The starting design was a nanobody (VHH) set against the helices of large ribosomal subunit protein uL29 from the Parcubacteria group.

Target sequence: MVFMEYKELKNKSEKELQKLLEDWRNHLRDLRFKASSDQLKNVREIRQTRKNIAQVLFLLGGKKLEKKS

Starting nanobody: QVQLVETGGGLVQAGGSLRLSCAASGRTISNYFMAWFRQAPGTEREFVALITTDGDANYADSVKGRFVISRDNDKNMAYLQMNSLKSEDTAIYYCGAVLVRDDDDVDDDDLKVYWGQGTQVTVSS

Modelled complex:
Amino acid sequence: MVFMEYKELKNKSEKELQKLLEDWRNHLRDLRFKASSDQLKNVREIRQTRKNIAQVLFLLGGKKLEKKS
Amino acid sequence: QVQLVETGGGLVQAGGSLRLSCAASGRTISNYFMAWFRQAPGTEREFVALITTDGDANYADSVKGRFVISRDNDKNMAYLQMNSLKSEDTAIYYCGAVLVRDDDDVDDDDLKVYWGQGTQVTVSS
Repeated sequence: MVFMEYKELKNKSEKELQKLLEDWRNHLRDLRFKASSDQLKNVREIRQTRKNIAQVLFLLGGKKLEKKS
Repeated sequence: QVQLVETGGGLVQAGGSLRLSCAASGRTISNYFMAWFRQAPGTEREFVALITTDGDANYADSVKGRFVISRDNDKNMAYLQMNSLKSEDTAIYYCGAVLVRDDDDVDDDDLKVYWGQGTQVTVSS
């Protein structure tokens, strides 16, 4: 699991986006753990995971604004 | 507690250029990912561009090669340079900010996204 473009994320439900967010946060934790133990030199994957998290956060925030009545 | 104000919108002819600015206040944006979204009447808000804290940028396919996102952390500003504008670019453009944590935080509410009130861009044929 690497990264997804915004157009793919945009079509997912709020529930699916929440699950992706949780999974990517767990993935980021794993990457940081491997880096601290000198098992992984994958700085690019850390950067991509952070971008994926940001995109999901913007999508969830946008959906919340659209739901306000 | 971040407030965002967009400026630089207006009416421009197709093929023209505009530069949007996003002024942030309340907190420095140095730790925030910044983004531009847009929304045309009758459509959902659409991603345009994102810039990381490190200055790395991603673009929607529809604007790639024509738009450039940038940031100036010292001035607490983000920018969107829009070139080769098309009528399809007509929309209200919104600046957004989000904090992407590197920390492990079990009870963290990471859904806080800050939005500006938008600036209108109209591209005439």

Numbering is sequential along each chain and follows no antibody scheme. The binder's Phe33, Val98, Val100 and Val113, helped by framework residues Phe37 and Trp115, covered a hydrophobic strip formed by target Ile53, Ala54, Leu57 and Phe58. Beside it, binder Asp56 paired with target Lys51, and binder Asp104 with target Arg29. All structures and effects described here came from computation, with nothing measured in a laboratory. Each mutant was compared with the template, the best design up to that point.

The first mutant changed alanine 35 to phenylalanine, valine 100 to tryptophan and aspartate 105 to tryptophan. Ala35 had rested on target Phe58 and Val100 on target Arg50, Ile53 and Ala54, while Asp105 had no steady partner. The predicted effect was neutral, and the template stayed. The rings reached further, Trp100 to target Leu28 and Leu57, but the backbone hydrogen bond to target Arg50 disappeared. Gains and losses may have cancelled.

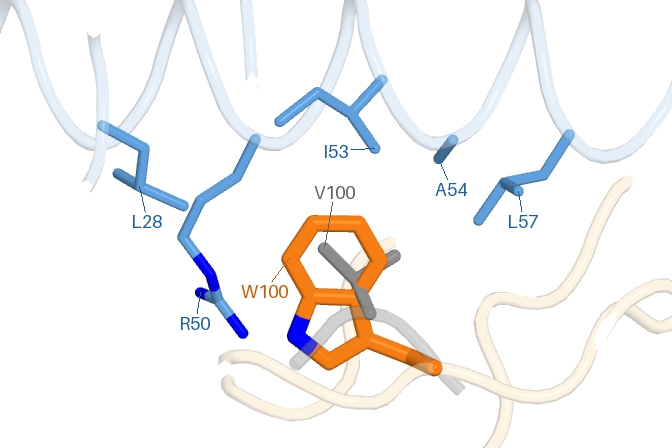
Valine 100 (old side chain, gray) to tryptophan (new, orange), with target Leu28, Arg50, Ile53, Ala54 and Leu57 in blue. These views use one predicted model apiece and draw its polar contacts as dashes; the text goes by what most predictions agree on, which may be fewer bonds.

Next came aspartate 54 to arginine, asparagine 58 to tryptophan and valine 106 to arginine. Only Asn58 had a steady contact, hydrogen bonding to target Lys51. The combination was computed to be favorable and became the template. Trp58 lay against target Arg47, Gln48 and Lys51, Arg54 sat near the like-charged target Arg50, and Arg106 found no partner. The broad ring may have helped by covering long side chains, though its share could not be isolated.

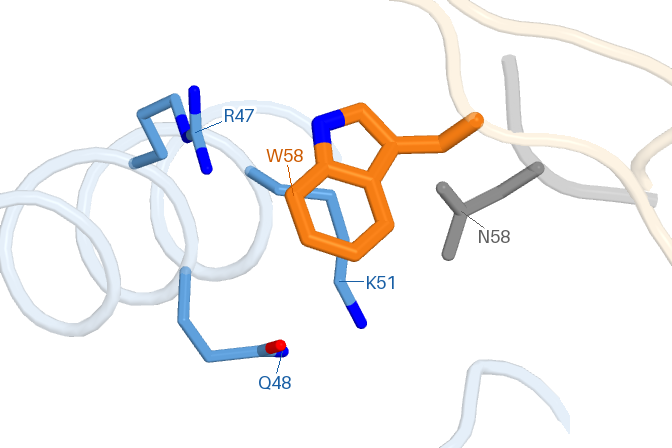
Asparagine 58 to tryptophan, with target Arg47, Gln48 and Lys51.

Arginine 101, which grazed target Arg25, was then changed to glutamine. The computed outcome was essentially unchanged, and the change was not kept. Gln101 made a backbone hydrogen bond to that arginine, which apparently added little.

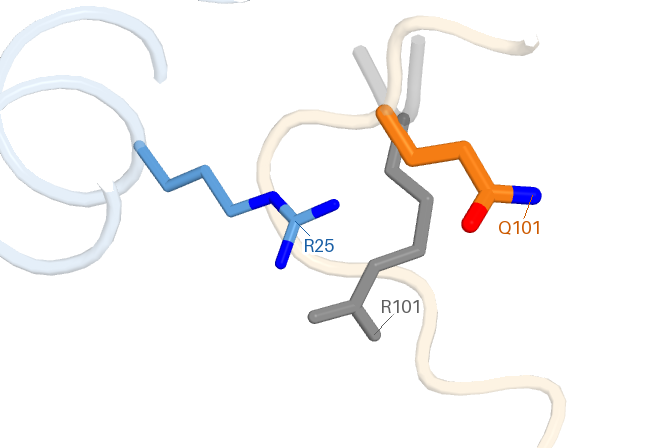
Arginine 101 to glutamine, with target Arg25.

Another mutant combined phenylalanine 33 to proline, valine 98 to serine and aspartate 103 to tyrosine. Phe33 had covered target Arg50 and Ala54, Val98 had met target Ala54, Leu57 and Phe58, and Asp103 had been free. The predicted effect was strongly negative. No reliable binding pose emerged, plausibly because nonpolar cover was stripped from the middle of the interface.

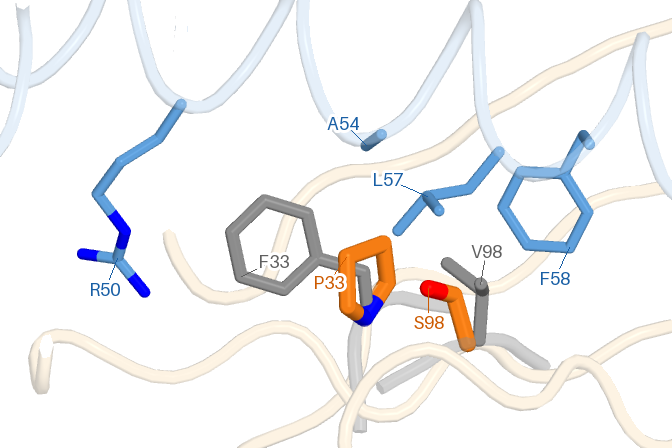
Valine 98 to serine and phenylalanine 33 to proline, with target Arg50, Ala54, Leu57 and Phe58.

Leucine 50 to phenylalanine was tried with glycine 96 to tyrosine and aspartate 103 to leucine. Leu50 had leaned on target Lys51 and Ala54, Gly96 had just reached target Phe58, and Asp103 had no partner. This set was computed to be highly unfavorable. The model could not place the binder with confidence, perhaps because the added rings crowded its binding face.

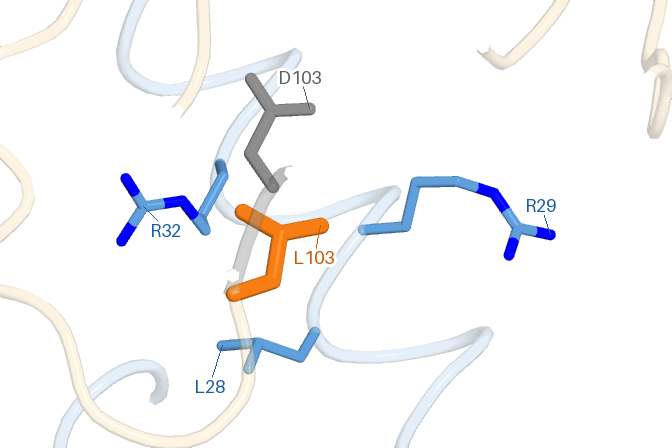
Aspartate 103 to leucine, with target Leu28, Arg29 and Arg32.

The next changes were phenylalanine 33 to methionine, arginine 54 to serine and aspartate 56 to serine. Phe33 had lain on target Arg50 and Ala54, with Arg54 near the former and Asp56 brushing target Arg47. The predicted effect was sharply negative. The complex had no dependable arrangement; a flexible methionine may replace a flat ring poorly, although the serines could also have contributed.

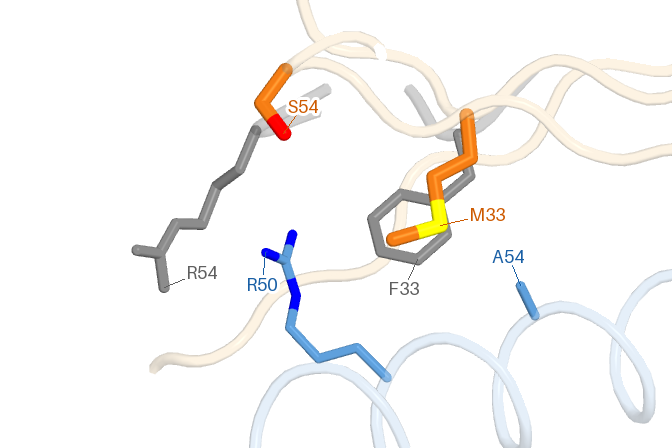
Phenylalanine 33 to methionine and arginine 54 to serine, with target Arg50 and Ala54.

Leucine 99, in faint contact with target Leu57, was changed alone to isoleucine. This was computed to be favorable, and the mutant became the template. Ile99 was just as peripheral, but binder Val113 now settled against target Leu57. The β-branched side chain may have steadied the strand leading into CDR3, an indirect effect that the contacts cannot confirm.

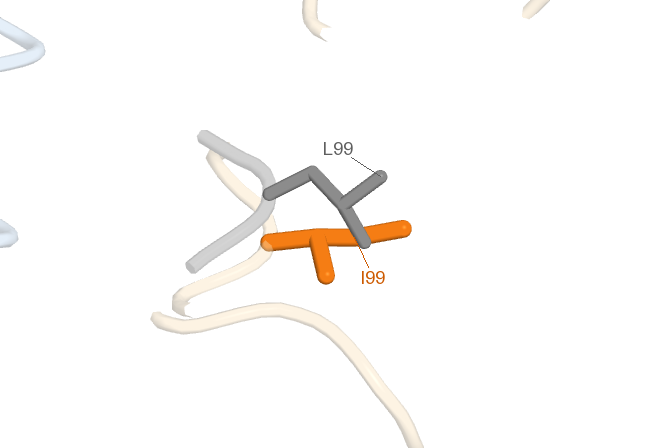
Leucine 99 to isoleucine, with no target residue near enough to be drawn.

Leucine 111, which skimmed target Arg25, was changed to methionine. The predicted effect was negligible, so leucine remained. Met111 only brushed target Leu21, Leu57 and Leu60, probably too lightly to matter.

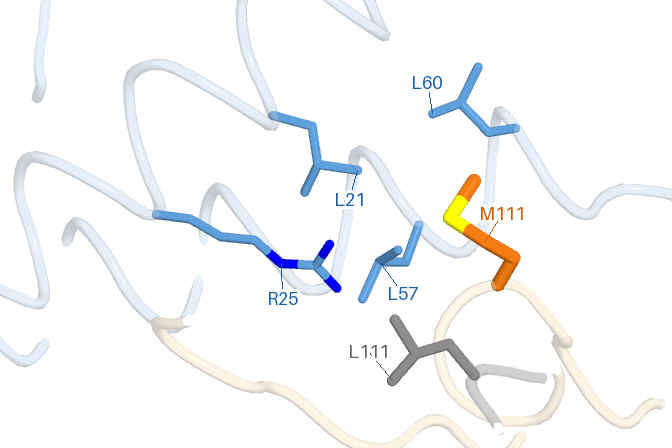
Leucine 111 to methionine, with target Leu21, Arg25, Leu57 and Leu60.

Threonine 52 to serine was paired with tryptophan 58 to glutamate. Thr52 had no lasting contact, whereas Trp58 lay on target Gln48 and Lys51. The predicted effect was positive, and both changes entered the template. Glu58 kept contact with target Lys51 and added a salt bridge to it, and binder Phe47 gained a backbone hydrogen bond to target Tyr6. Charge pairing on this basic surface is a likely reason, though Ser52, still without a partner, may have contributed.

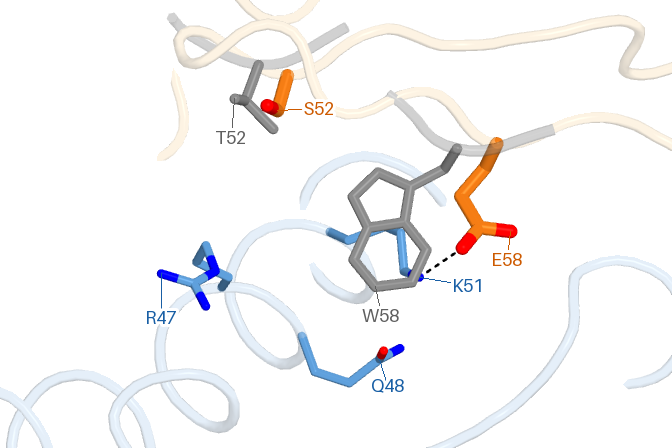
Tryptophan 58 to glutamate and threonine 52 to serine, with target Arg47, Gln48 and Lys51.

Methionine 34, marginally in touch with target Phe58, was changed to phenylalanine. The mutant was computed to be unfavorable. Its contacts were the same and did not explain the loss; because this position usually points into the nanobody core, the ring may have fitted poorly there.

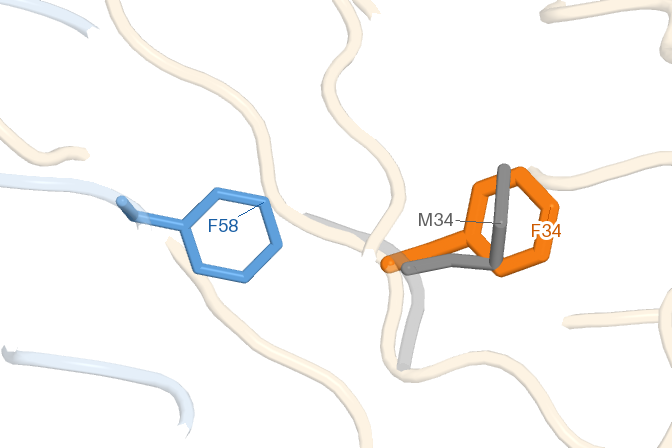
Methionine 34 to phenylalanine, with target Phe58.

Phenylalanine 33 to valine was then combined with valine 100 to aspartate. Both old residues had touched target Arg50 and Ala54, with Phe33 also on target Lys51 and Val100 on target Ile53. The predicted effect was severely negative. No credible pose remained, as might follow from shrinking one hydrophobic contact and putting a charge into another.

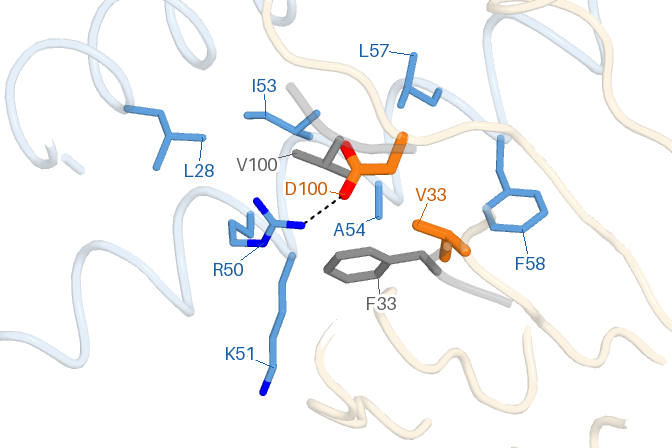
Phenylalanine 33 to valine and valine 100 to aspartate, with target residues including Arg50, Lys51, Ile53 and Ala54.

A further mutant carried arginine 54 to lysine, aspartate 102 to arginine and aspartate 110 to glutamate. In the template, Arg54 lay along target Arg47, while Asp102 and Asp110 formed salt bridges with target Arg32 and Lys64, respectively. The result was computed to be unfavorable. Lys54 and Glu110 held no steady contacts, and Arg102 set a positive charge beside target Arg32. The lost ion pairs probably contributed.

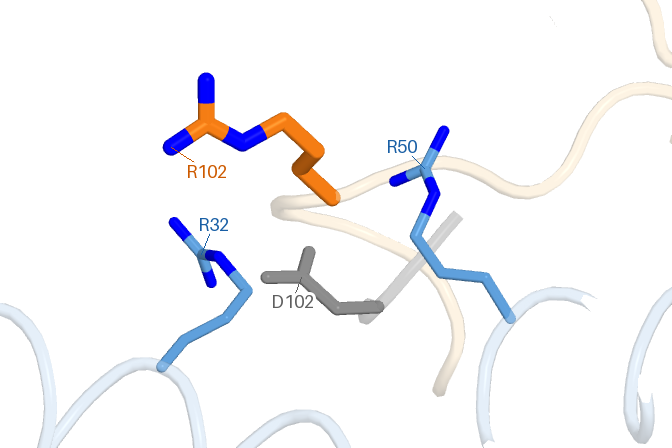
Aspartate 102 to arginine, with target Arg32 and Arg50 and the old binder laid onto the new pose.

Valine 100 to threonine was tested with arginine 106 to tryptophan. Val100 had nestled among target Arg50, Ile53 and Ala54, and Arg106 had been unengaged. The predicted effect was strongly negative. Thr100 hydrogen bonded to target Arg50 and Trp106 reached target Arg25 and Ile53, but binder Thr53 and Asp102 lost their hydrogen bonds to target Arg50 and Arg29. A hydroxyl at a nonpolar site, or the new ring, may have displaced the loops.

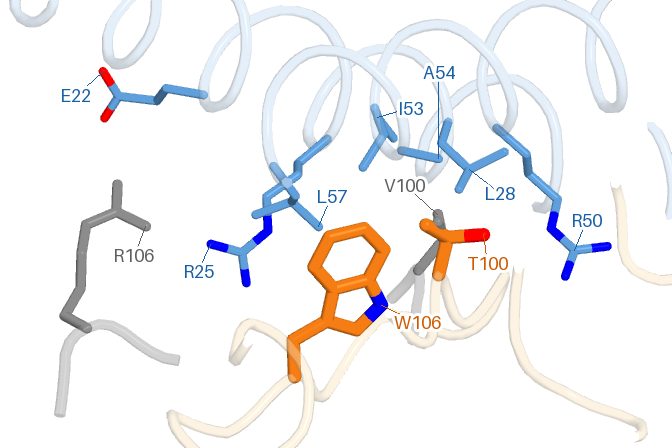
Valine 100 to threonine and arginine 106 to tryptophan, with target residues including Arg25, Arg50, Ile53 and Ala54.

Phenylalanine 33 to methionine returned, now with leucine 111 to phenylalanine. Phe33 had spanned target Arg50, Lys51 and Ala54, and Leu111 by now rested on target Leu60. The pair was computed to be very unfavorable. No trustworthy pose was found, and since the earlier Met33 mutant had fared likewise, loss of the ring at 33 was the likelier cause.

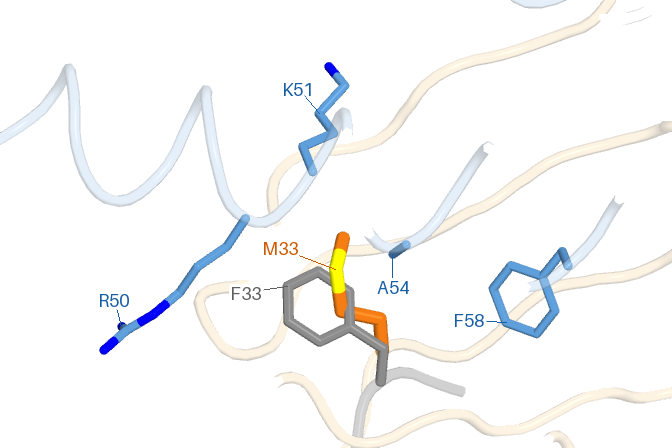
Phenylalanine 33 to methionine, with target Arg50, Lys51, Ala54 and Phe58.

Arginine 54, lying against target Arg47, was changed back to aspartate on its own. The predicted effect was negative. Asp54 hardly reached that arginine, and binder Glu58 lost its close fit against target Lys51, which binder Asp56 now engaged. Arginines can stack despite their like charges, and such contact may have been worth more here than a short acidic side chain.

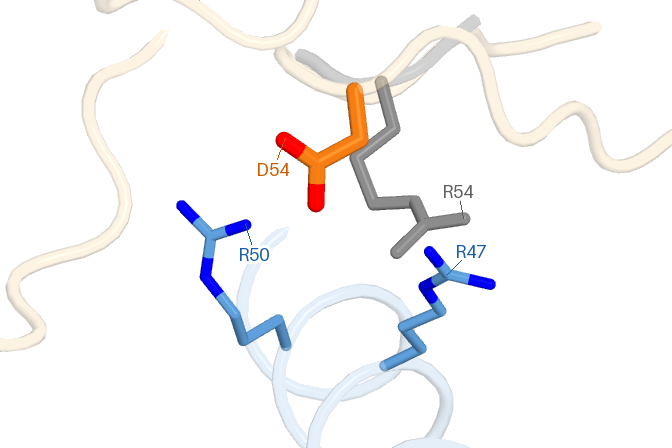
Arginine 54 to aspartate, with target Arg47 and Arg50.

Alanine 35 to leucine, aspartate 110 to arginine and leucine 111 to valine were made together. The old residues had touched target Phe58, Lys64 and Leu60, respectively. The mutant was computed to be markedly unfavorable. Leu35 still met target Phe58, but Val111 shifted to target Lys64, and Arg110 gave up the salt bridge to that lysine. Binder Asp61 also lost its pairing with target Lys7. Charge reversal may have contributed, while bulk at 35 had been tolerated in the earlier Phe35 mutant.

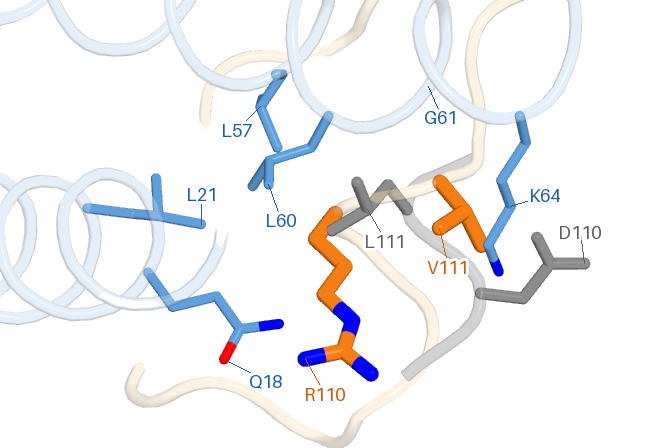
Leucine 111 to valine and aspartate 110 to arginine, with target residues including Leu57, Leu60 and Lys64.

Leucine 50 to phenylalanine was tried again, with aspartate 104 to methionine. Leu50 had contacted target Lys51 and Gln55, and Asp104 had lightly touched target Arg25 and Arg29. The predicted effect was negative. Phe50 extended to target Ala54 and Phe58, and Met104 found no partner, but hydrogen bonds to target Tyr6, Arg29 and Arg50 were lost. The larger ring may have nudged the binder out of position.

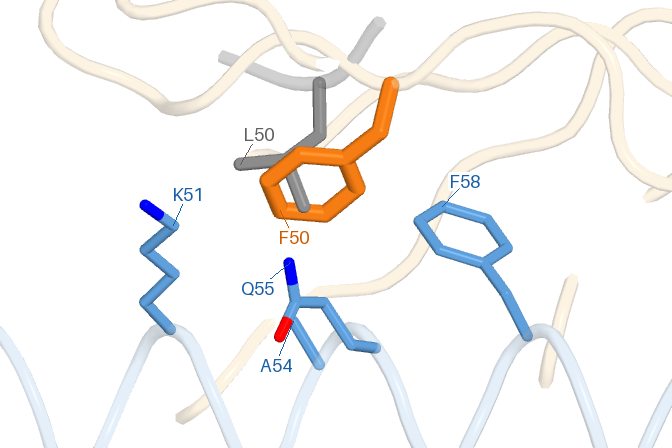
Leucine 50 to phenylalanine, with target Lys51, Ala54, Gln55 and Phe58.

Asparagine 31 to arginine was combined with phenylalanine 33 to proline. Asn31 had no steady partner, while Phe33 covered target Arg50, Lys51 and Ala54. This mutant was computed to be strongly unfavorable. Its placement was uncertain, as with every replacement of Phe33, which again suggested a need for the ring.

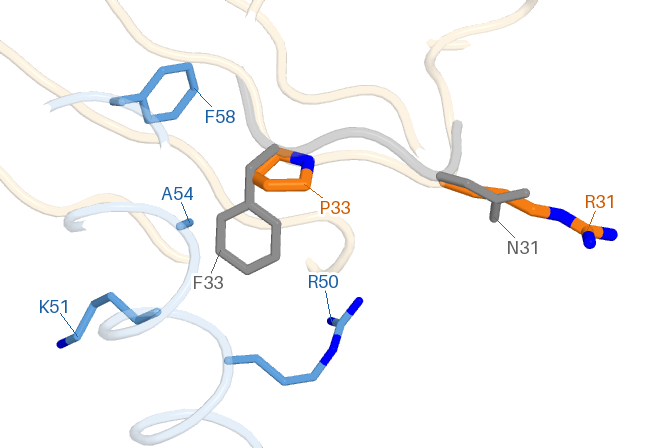
Phenylalanine 33 to proline and asparagine 31 to arginine, laid onto the earlier design's pose with target Arg50, Lys51, Ala54 and Phe58.

The best design was therefore the template carrying Ser52, Arg54, Glu58, Ile99 and Arg106. It was computed to be far more favorable than the start, although its interface was predicted with only moderate confidence.

Final nanobody: QVQLVETGGGLVQAGGSLRLSCAASGRTISNYFMAWFRQAPGTEREFVALISTRGDAEYADSVKGRFVISRDNDKNMAYLQMNSLKSEDTAIYYCGAVIVRDDDDRDDDDLKVYWGQGTQVTVSS

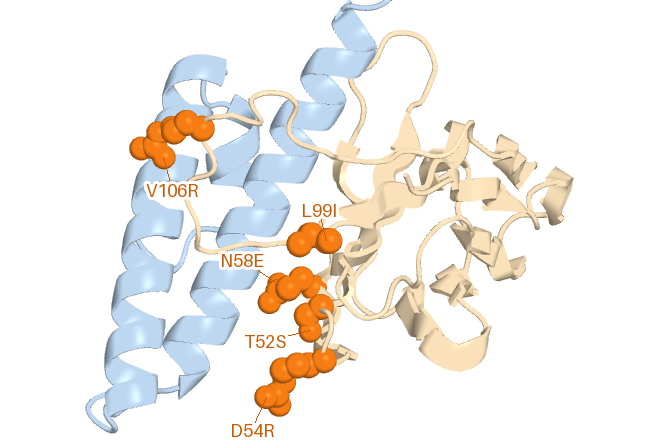
The whole final complex, with the target pale blue, the binder pale orange and side chains that differ from the start as orange spheres.

For this target, the predictions favored a nonpolar center over its Ile53, Ala54, Leu57 and Phe58, supplied by binder Val98, Val100 and Val113, with framework Phe37 and Trp115 alongside. They favored a phenylalanine at binder position 33 across target Arg50, Lys51 and Ala54, although that position was never changed alone. Around this center they favored acids facing the target's bases: binder Glu58 with Lys51, Asp102 with Arg32, Asp110 with Lys64 and Asp61 with Lys7. Single changes supported arginine over aspartate at binder position 54, isoleucine over leucine at 99 and methionine over phenylalanine at 34.

On the less direct evidence of combined changes, the predictions argued against polar side chains at binder positions 98 and 100, rings at 50 and 96, and positive charges at 102 and 110. Extra contacts alone did not make a better computed design, especially when existing hydrogen bonds and salt bridges were lost in exchange.